Mutating a minibinder against a bacterial DUF5069 protein

The target is a bacterial DUF5069 domain-containing protein, and the sequence used here may be just one domain of it. Its binding site is built from helices and loops and has both charged and nonpolar stretches. None of the binders described here has been made or assayed; structures and outcomes alike are computed.

Target sequence: MDLSQQPPRRWSDTLAGMMWLPRLIDKVRAFQADTLGTYAYPSALDQSFMRRFQLTPAYIERLVRDAASDETIGTAIRARIQLSDEEVHRRCAIFRDKYRLAFAVLDRDDGYVRGLGYPLPQFLQRPLWRWYQRWSAQKASATSV

Starting minibinder, 63 residues: NDDEVADLRRKANSYASRLYSLPISPRTRKLVRILVELFELADSTRIMKKVVAILEILVEEAQ

In silico complex, binder last:
């Protein structure tokens, strides 16, 4: 997996009923291959997900290295954590709700969704417009190099 | 890239600290807290850079 060439799977994708897990697997594979690009592993979101599901970086890194498929990874995790489908769904809903703003930012940063992601209050639009003008000027200057 | 992340974190912390010491509105204070959280939760250095840039703009607006 080379994350300098493509984004990881979307935060909302699921494996074995767990959101984030497909994304985490992509980042662990890229981390182990030294192909993270500008992505971070383990990020604070990776760590929050792992804590919520009784996982550790050491465990997931070993599991991803040794497993032949995503299905094998998902099955092994479910066997380890021994949470019901209902409890897995509940923990995902809490995780999703807690980080809703961050996930909207990820969608735009990854390129899955266009735009800023959230409606901005009017008092924020002017500072962001000034930032956009400065960034556009810097980008135009950089293309001449 | 560990050096780049450390530099970005230093800038974000510096800008946020300056903003907290200025007479900013409650709405601006809430935005600064959101931006600091987004930096800490950033899944990429691209997000970190954007947060630092926005914090810099807010410092300029508040001065």

The binder meets the site with its second and third helices and the loop between them. On helix 2, R27 lies against target F123, L31 against target L124, L38 against target L101, A102 and V105, and L41 against target L45, Y99 and A102. The loop and the start of helix 3 face a more polar region that includes target R23, K27, T38, Y39 and D109. Farther along helix 3, I57 meets target W131 and E60 pairs with target R134.

Each round mutates the working design, the best binder so far, which at first is the starting sequence. Mutations always refer to binder residues.

Round 1 tries A42W, which is predicted to bind far more loosely than the working design. Binder A42 sits in the loop and only grazes target S43. With tryptophan there, the binder cannot be placed on the target with confidence. The loop probably has no room for so large a ring, and alanine stays.

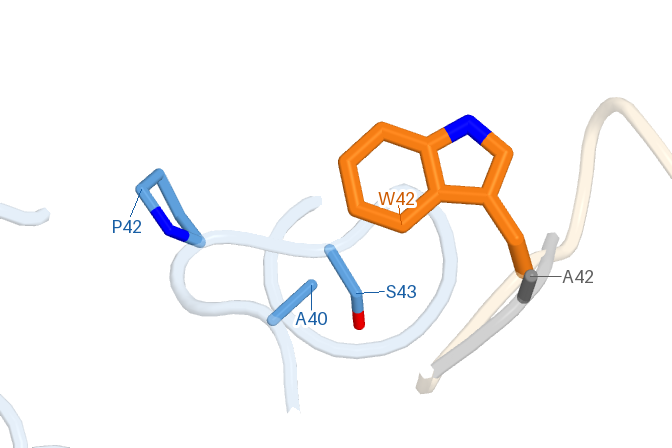
A42W near target A40, P42 and S43, with the old side chain in gray, the new one in orange and target residues in blue. These views use one predicted model apiece and draw its polar contacts as dashes; the text goes by what most predictions agree on, which may be fewer bonds.

Round 2 tries L38N/D43K. Of the two designs, the working design is by far the better predicted binder. In the loop, binder D43 forms salt bridges with target R23 and K27, hydrogen bonds to target S43, pairs its backbone with that of target A40, and rests against target W20 and L106. Lysine would bring positive charge to two basic residues, while asparagine at 38 would put a polar group on a nonpolar patch. No reliable complex emerges, and either mutation could be responsible.

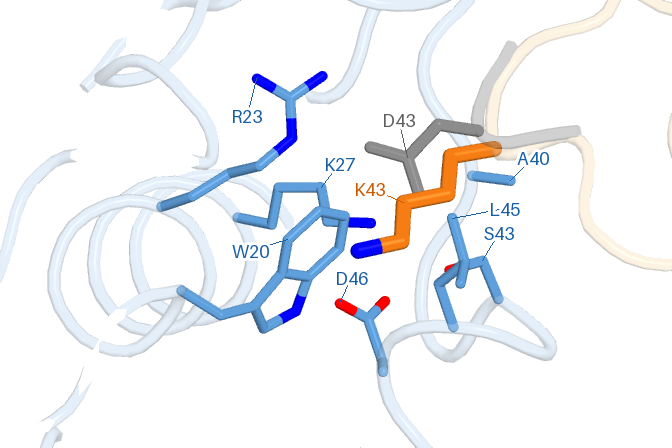
D43K, overlaid on the working design's pose, with target W20, R23, K27 and D46.

Round 3 tries D43F, and the result is much poorer predicted binding. Phenylalanine could in principle pack against target W20 or L106, but its side chain offers neither the charge nor the hydrogen bonding of aspartate. The variant has no well-defined placement, which suggests that nonpolar bulk cannot replace those interactions.

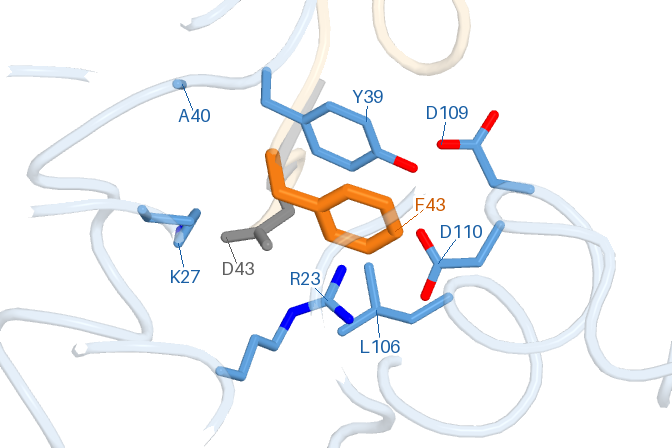
D43F, superimposed on the working design's pose, with target R23, K27, Y39 and L106.

Round 4 tries L41M, which on this prediction would weaken binding. Binder L41, at the end of helix 2, touches target L45, Y99 and A102. Methionine keeps the first two and trades target A102 for A44. Both side chains are hydrophobic, so the difference may lie in shape, with branched leucine fitting this patch better than a flexible chain.

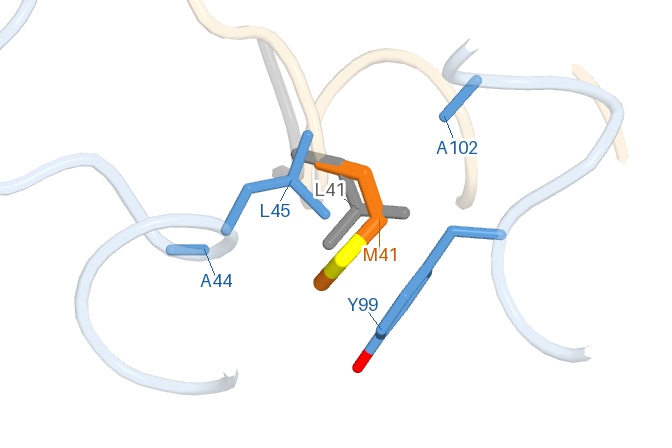
L41M among target A44, L45, Y99 and A102.

Round 5 tries I47H, and the variant is expected to bind the target about as well as the working design. Binder I47, early in helix 3, lies against target V105 and D109, and histidine retains only the contact with V105. The position seems to tolerate some change in shape and polarity, but with nothing gained, isoleucine stays.

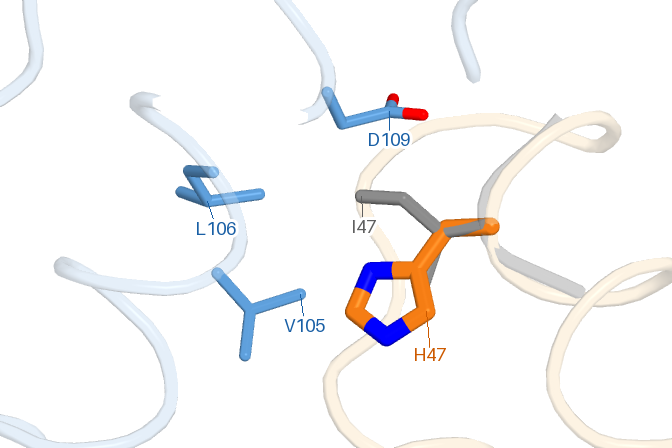
I47H beside target V105, L106 and D109.

Round 6 tries D43V, which is flagged as probably much looser in the computed comparison. Valine is close to aspartate in size, yet the binder's position becomes uncertain. Excess bulk is therefore unlikely to be the whole problem at this loop position. A better inference is that the carboxylate is needed to pair with target R23 and K27.

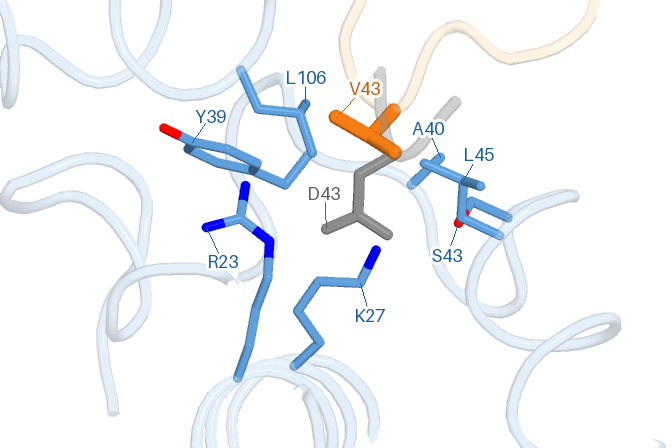
D43V with target R23, K27, A40 and S43.

Round 7 tries K50I. Between this variant and the working design, the prediction strongly favors the working design. Binder K50, on helix 3, only brushes target D109. Isoleucine makes no lasting contact, and binder I57 loses its packing against target W131. The short, branched side chain may alter how the helix sits, though these contacts hardly explain so large a loss.

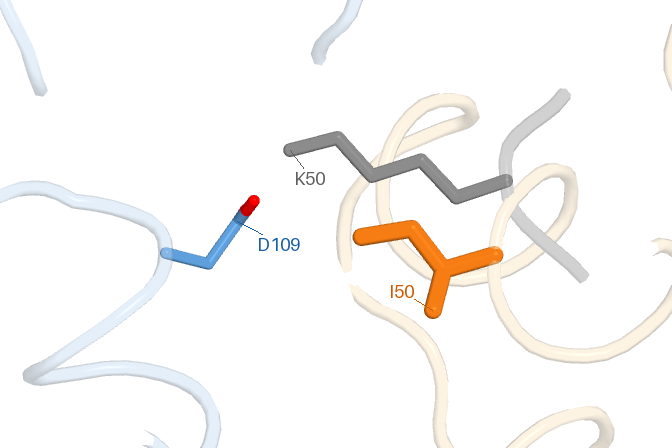
K50I and target D109.

Round 8 tries A42T, and the outcome is sharply poorer predicted binding. Threonine is only a little larger than alanine, yet the light touch on target S43 gives way to a complex that cannot be modelled reliably. Taken with A42W, this suggests that the loop needs a very small residue here, whether for space or for backbone shape.

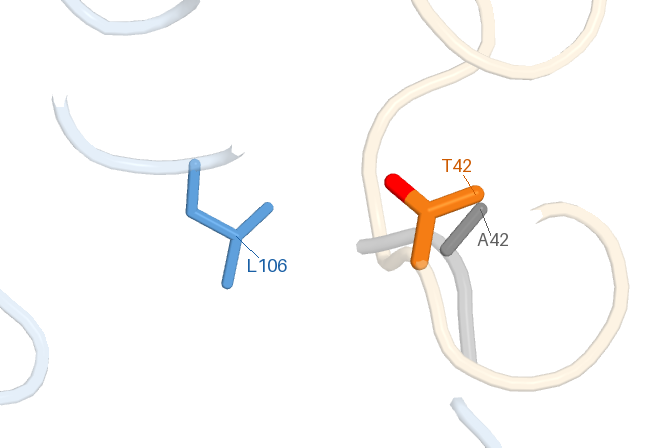
A42T and target L106.

Round 9 tries E40S/D43L, which by this prediction would make binding far weaker. Binder E40, on helix 2, has only a glancing contact with target A44, whereas leucine at 43 removes the charge that pairs with target R23 and K27. No dependable binding mode is found. The single mutations at 43 make D43L the likelier cause, but the pair does not isolate it.

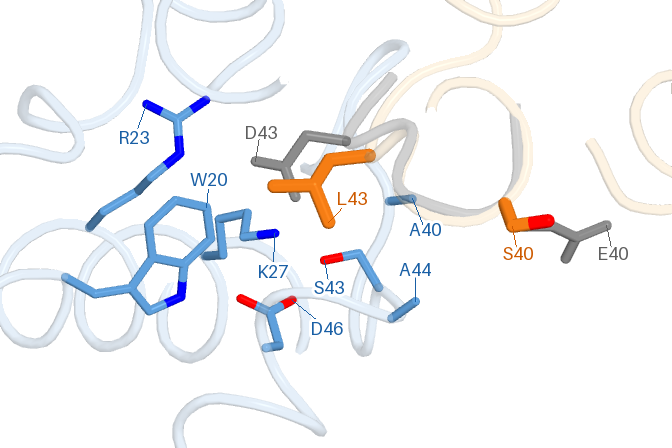
E40S/D43L, laid onto the working design's pose, with target R23, K27, S43 and A44.

Round 10 tries R27W/D43M, and the variant is expected to bind the target much worse. Tryptophan might seem a reasonable partner for target F123, which binder R27 touches from helix 2, but methionine cannot form the loop's salt bridges. The complex is too uncertain to show new contacts, so the effect of R27W itself remains unknown.

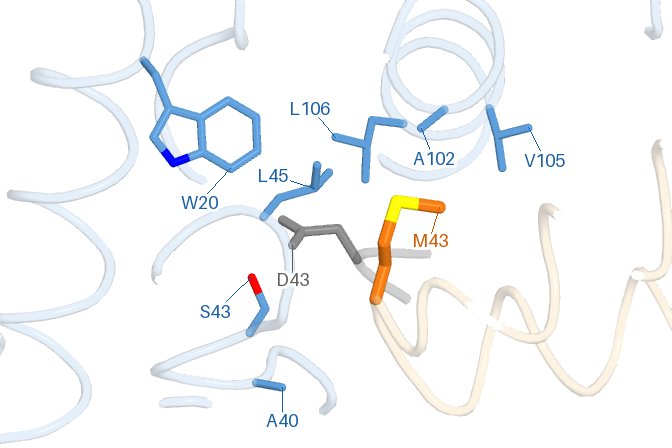
D43M with target W20, A40, L45 and L106.

Round 11 tries E40K/R46D, which is computed to be far looser than the working design. Binder R46, near the start of helix 3, hydrogen bonds to target T38 and Y39, lies against that tyrosine, and forms a salt bridge with target D109. Aspartate is much shorter and would face this acidic residue with a like charge. That could explain why the variant finds no clear placement, although the charge reversal at 40 may contribute.

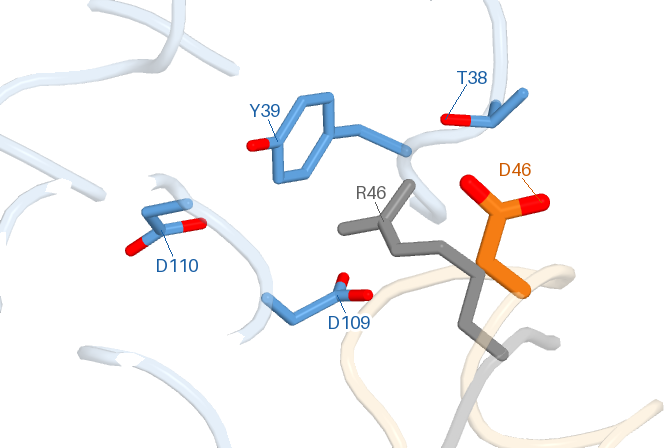
R46D with target T38, Y39, D109 and D110.

Round 12 tries R46K. Of the two, the better predicted binder is the working design, by a wide margin. Lysine preserves the positive charge facing target D109, yet no trustworthy complex results. Charge alone is apparently insufficient. The flat guanidinium group of arginine can donate hydrogen bonds to several partners in a geometry that lysine cannot copy.

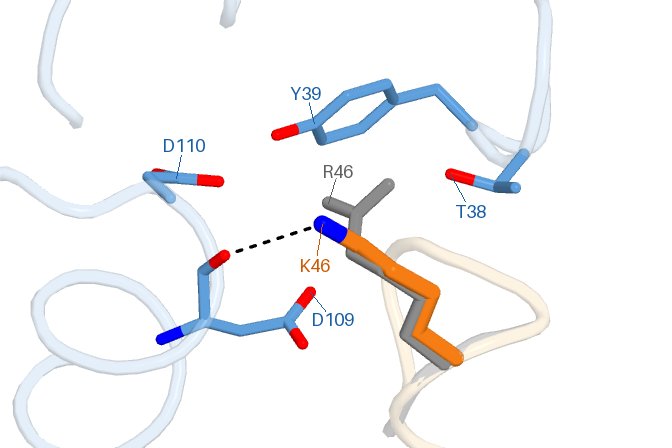
R46K with target T38, Y39, D109 and D110.

Round 13 tries D43M alone, and the verdict is much poorer predicted binding. Even a flexible side chain leaves the binder without a settled position once the charge facing target R23 and K27 is gone. This mutation is enough to produce a loss like that of round 10, without any change at binder R27.

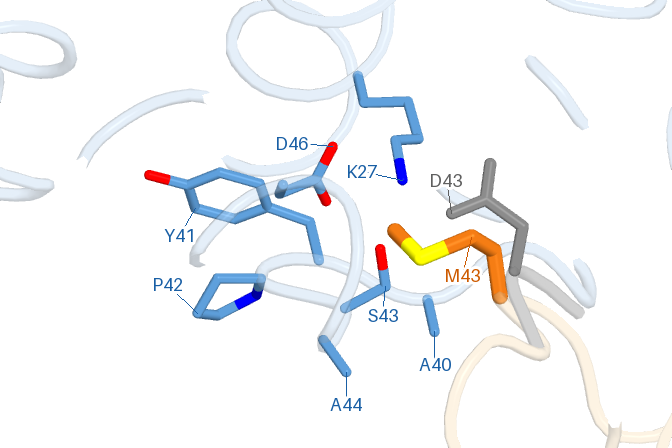
D43M, overlaid on the working design's pose, with target K27, A40, S43 and D46.

Round 14 tries A53G, which on this prediction would make binding much stronger. Binder A53, in the middle of helix 3, just reaches target W131, and glycine makes no persistent contact at all. The contacts do not explain the gain. Glycine usually costs helix stability, but removing the methyl group may let this helix settle closer to the tryptophan. A53G is carried forward into the working design.

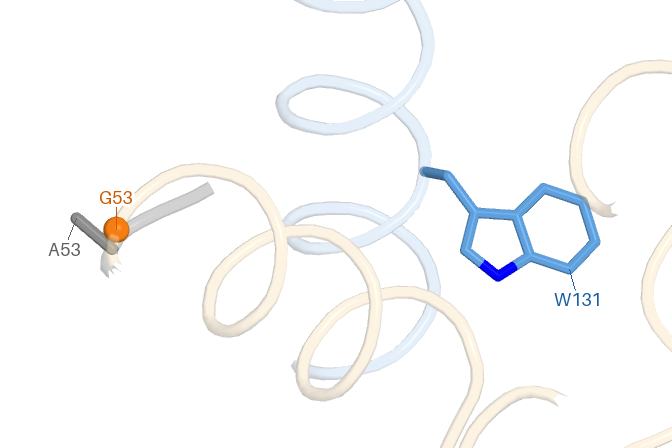
A53G and target W131.

Round 15 tries S44D/E61N, and the variant is expected to bind far worse than the new working design. In the loop, binder S44 lies against target Y39 and hydrogen bonds to target D109. Aspartate bonds to target T38 instead and puts its negative charge beside target D109. Binder R46 also loses its packing on target Y39, while gaining a hydrogen bond to the backbone of target D109. On helix 3, N61 touches target W131, where E61 had no regular partner. Repulsion in the loop is a plausible cause, but neither mutation is tested alone.

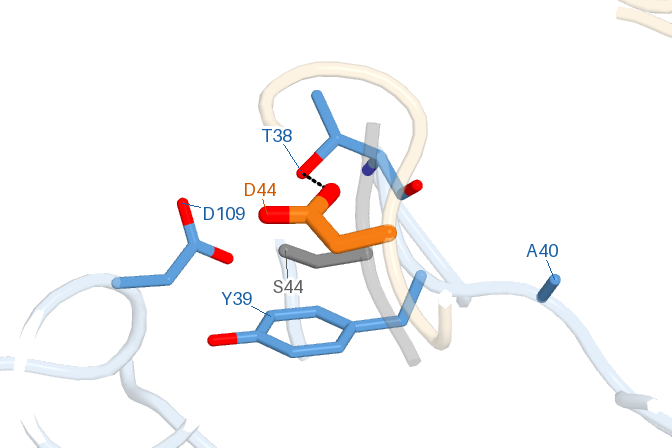
S44D with target T38, Y39, A40 and D109.

Round 16 tries L31A/K50M, which is predicted to bind more tightly than the working design. Binder K50 by now has no stable contact, whereas methionine reaches target Y118, L128 and W131. On helix 2, A31 keeps the contact with target L124 and adds F123. Binder K30 also meets target F123, and binder I54 and I57 meet target P127, although binder L38 leaves target V105. An unbranched methionine may reach a nonpolar patch that isoleucine could not in round 7, and the smaller residue at 31 may allow a closer approach. The credit cannot be divided, and both mutations join A53G in the working design.

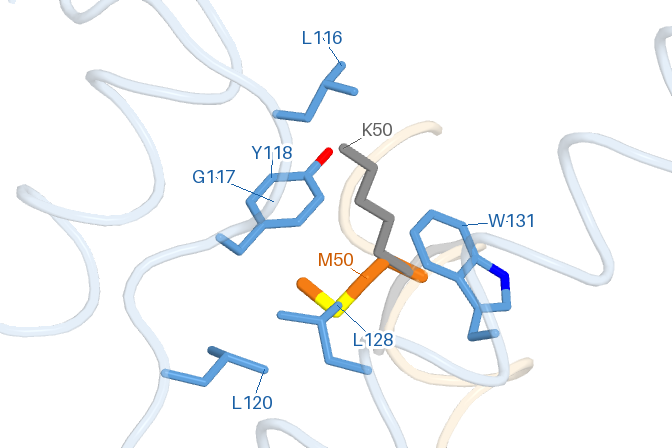
K50M among target Y118, L120, L128 and W131.

Round 17 tries I57M. Of the variant and the working design, neither is predicted to be the better binder. On helix 3, methionine covers the same target residues as isoleucine, namely P127, R130, W131 and R134. Target R130 gains a backbone hydrogen bond with binder M57 and a salt bridge with binder E60, but binder M50 loses target L128 and binder I54 loses target W131. The changes appear to cancel, and isoleucine stays.

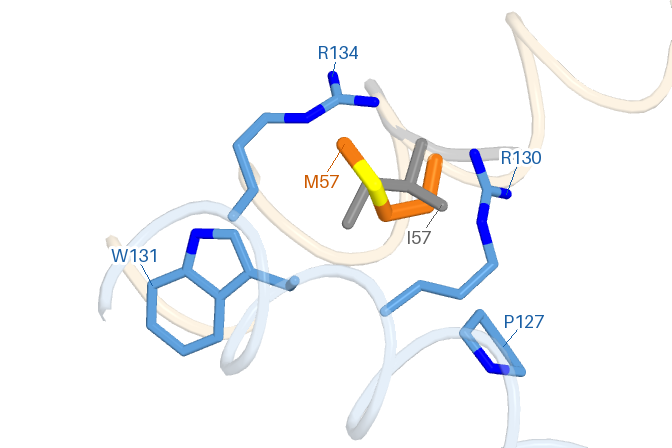
I57M with target P127, R130, W131 and R134.

Round 18 tries L38Y, and the net result is poorer predicted binding. Binder L38 sits against target L101 and A102, whereas tyrosine lies against target V105 and L120. Binder M50 also picks up target L120, and binder R46 bonds to the backbone of target D109, but binder A31 parts from target L124 and binder I57 from target P127. The ring seems too large for the original niche and may disturb the seating of both helices. Leucine is retained.

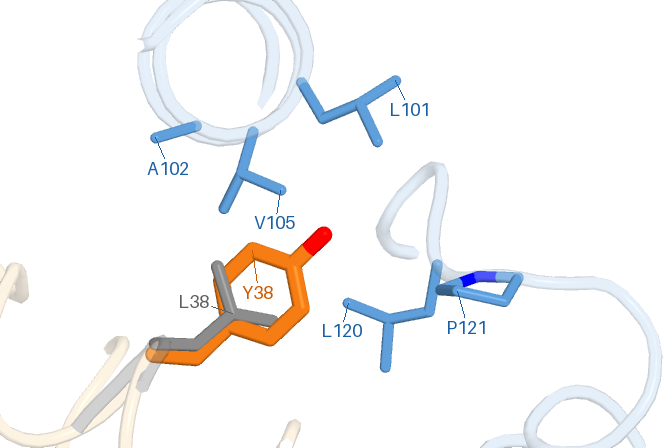
L38Y with target L101, A102, V105 and L120.

Round 19 tries D43F on the current working design, where by this prediction it would make binding far weaker. This time the complex can be modelled, and phenylalanine lies against target L45, V105 and L106. The salt bridges to target R23 and K27 are gone, as are the hydrogen bonds to target A40 and S43. Binder S44 and R46 stop packing against target Y39, and binder L38 shifts from target L101 to V105. Better packing elsewhere apparently cannot compensate for the aspartate, and the mutation is not kept.

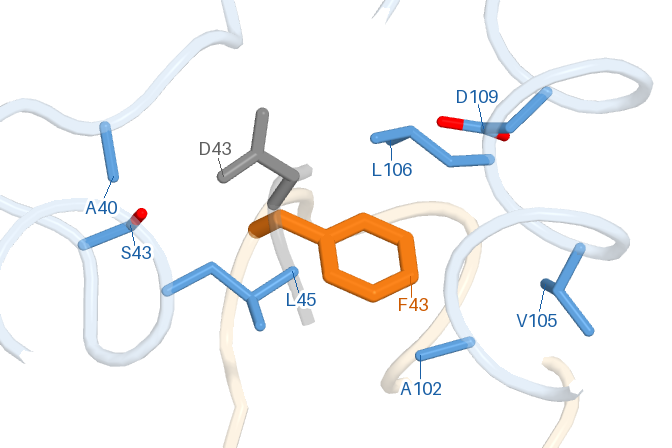
D43F with target A40, S43, L45, V105 and L106.

The best design overall is L31A/K50M/A53G. It is predicted to bind far better than the starting design, and its interface is modelled with confidence.

Final sequence: NDDEVADLRRKANSYASRLYSLPISPRTRKAVRILVELFELADSTRIMKMVVGILEILVEEAQ

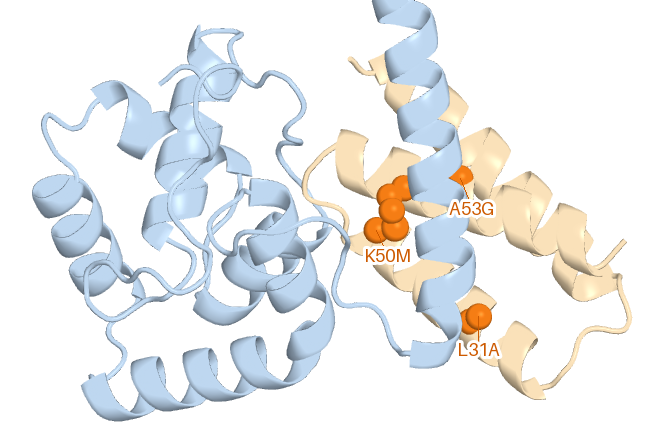
The whole final complex, with the target in pale blue, the binder in pale orange and the side chains that differ from the start as orange spheres.

For this target, the predictions favor a precise polar anchor beside a broad nonpolar surface. The anchor is an aspartate at binder position 43, paired with target R23 and K27 despite the nearby target D46, and an arginine at binder position 46, engaging target T38, Y39 and D109. Alanine at 42 and serine at 44 accompany them in the binder's loop.

Along the binder's helices, the predictions favor leucines at 38 and 41 against target L45, Y99, L101 and A102, and glycine at 53. They also favor, as a pair, alanine at 31 against target F123 and L124 and methionine at 50 against target Y118, L128 and W131. Binder I54 and I57 extend the packing over target P127 and W131, while binder E60 pairs with target R134 and binder E61 with target R126 and R130. Histidine at 47 and methionine at 57 are tolerated without predicted gain.

The binder changes that the predictions disfavor are nonpolar residues at 43, anything larger than alanine tried at 42, even a conservative lysine at 46, isoleucine at 50, tyrosine at 38 and methionine at 41. Negative charge beside target D109 also looks unfavorable, although that evidence comes only from paired mutations.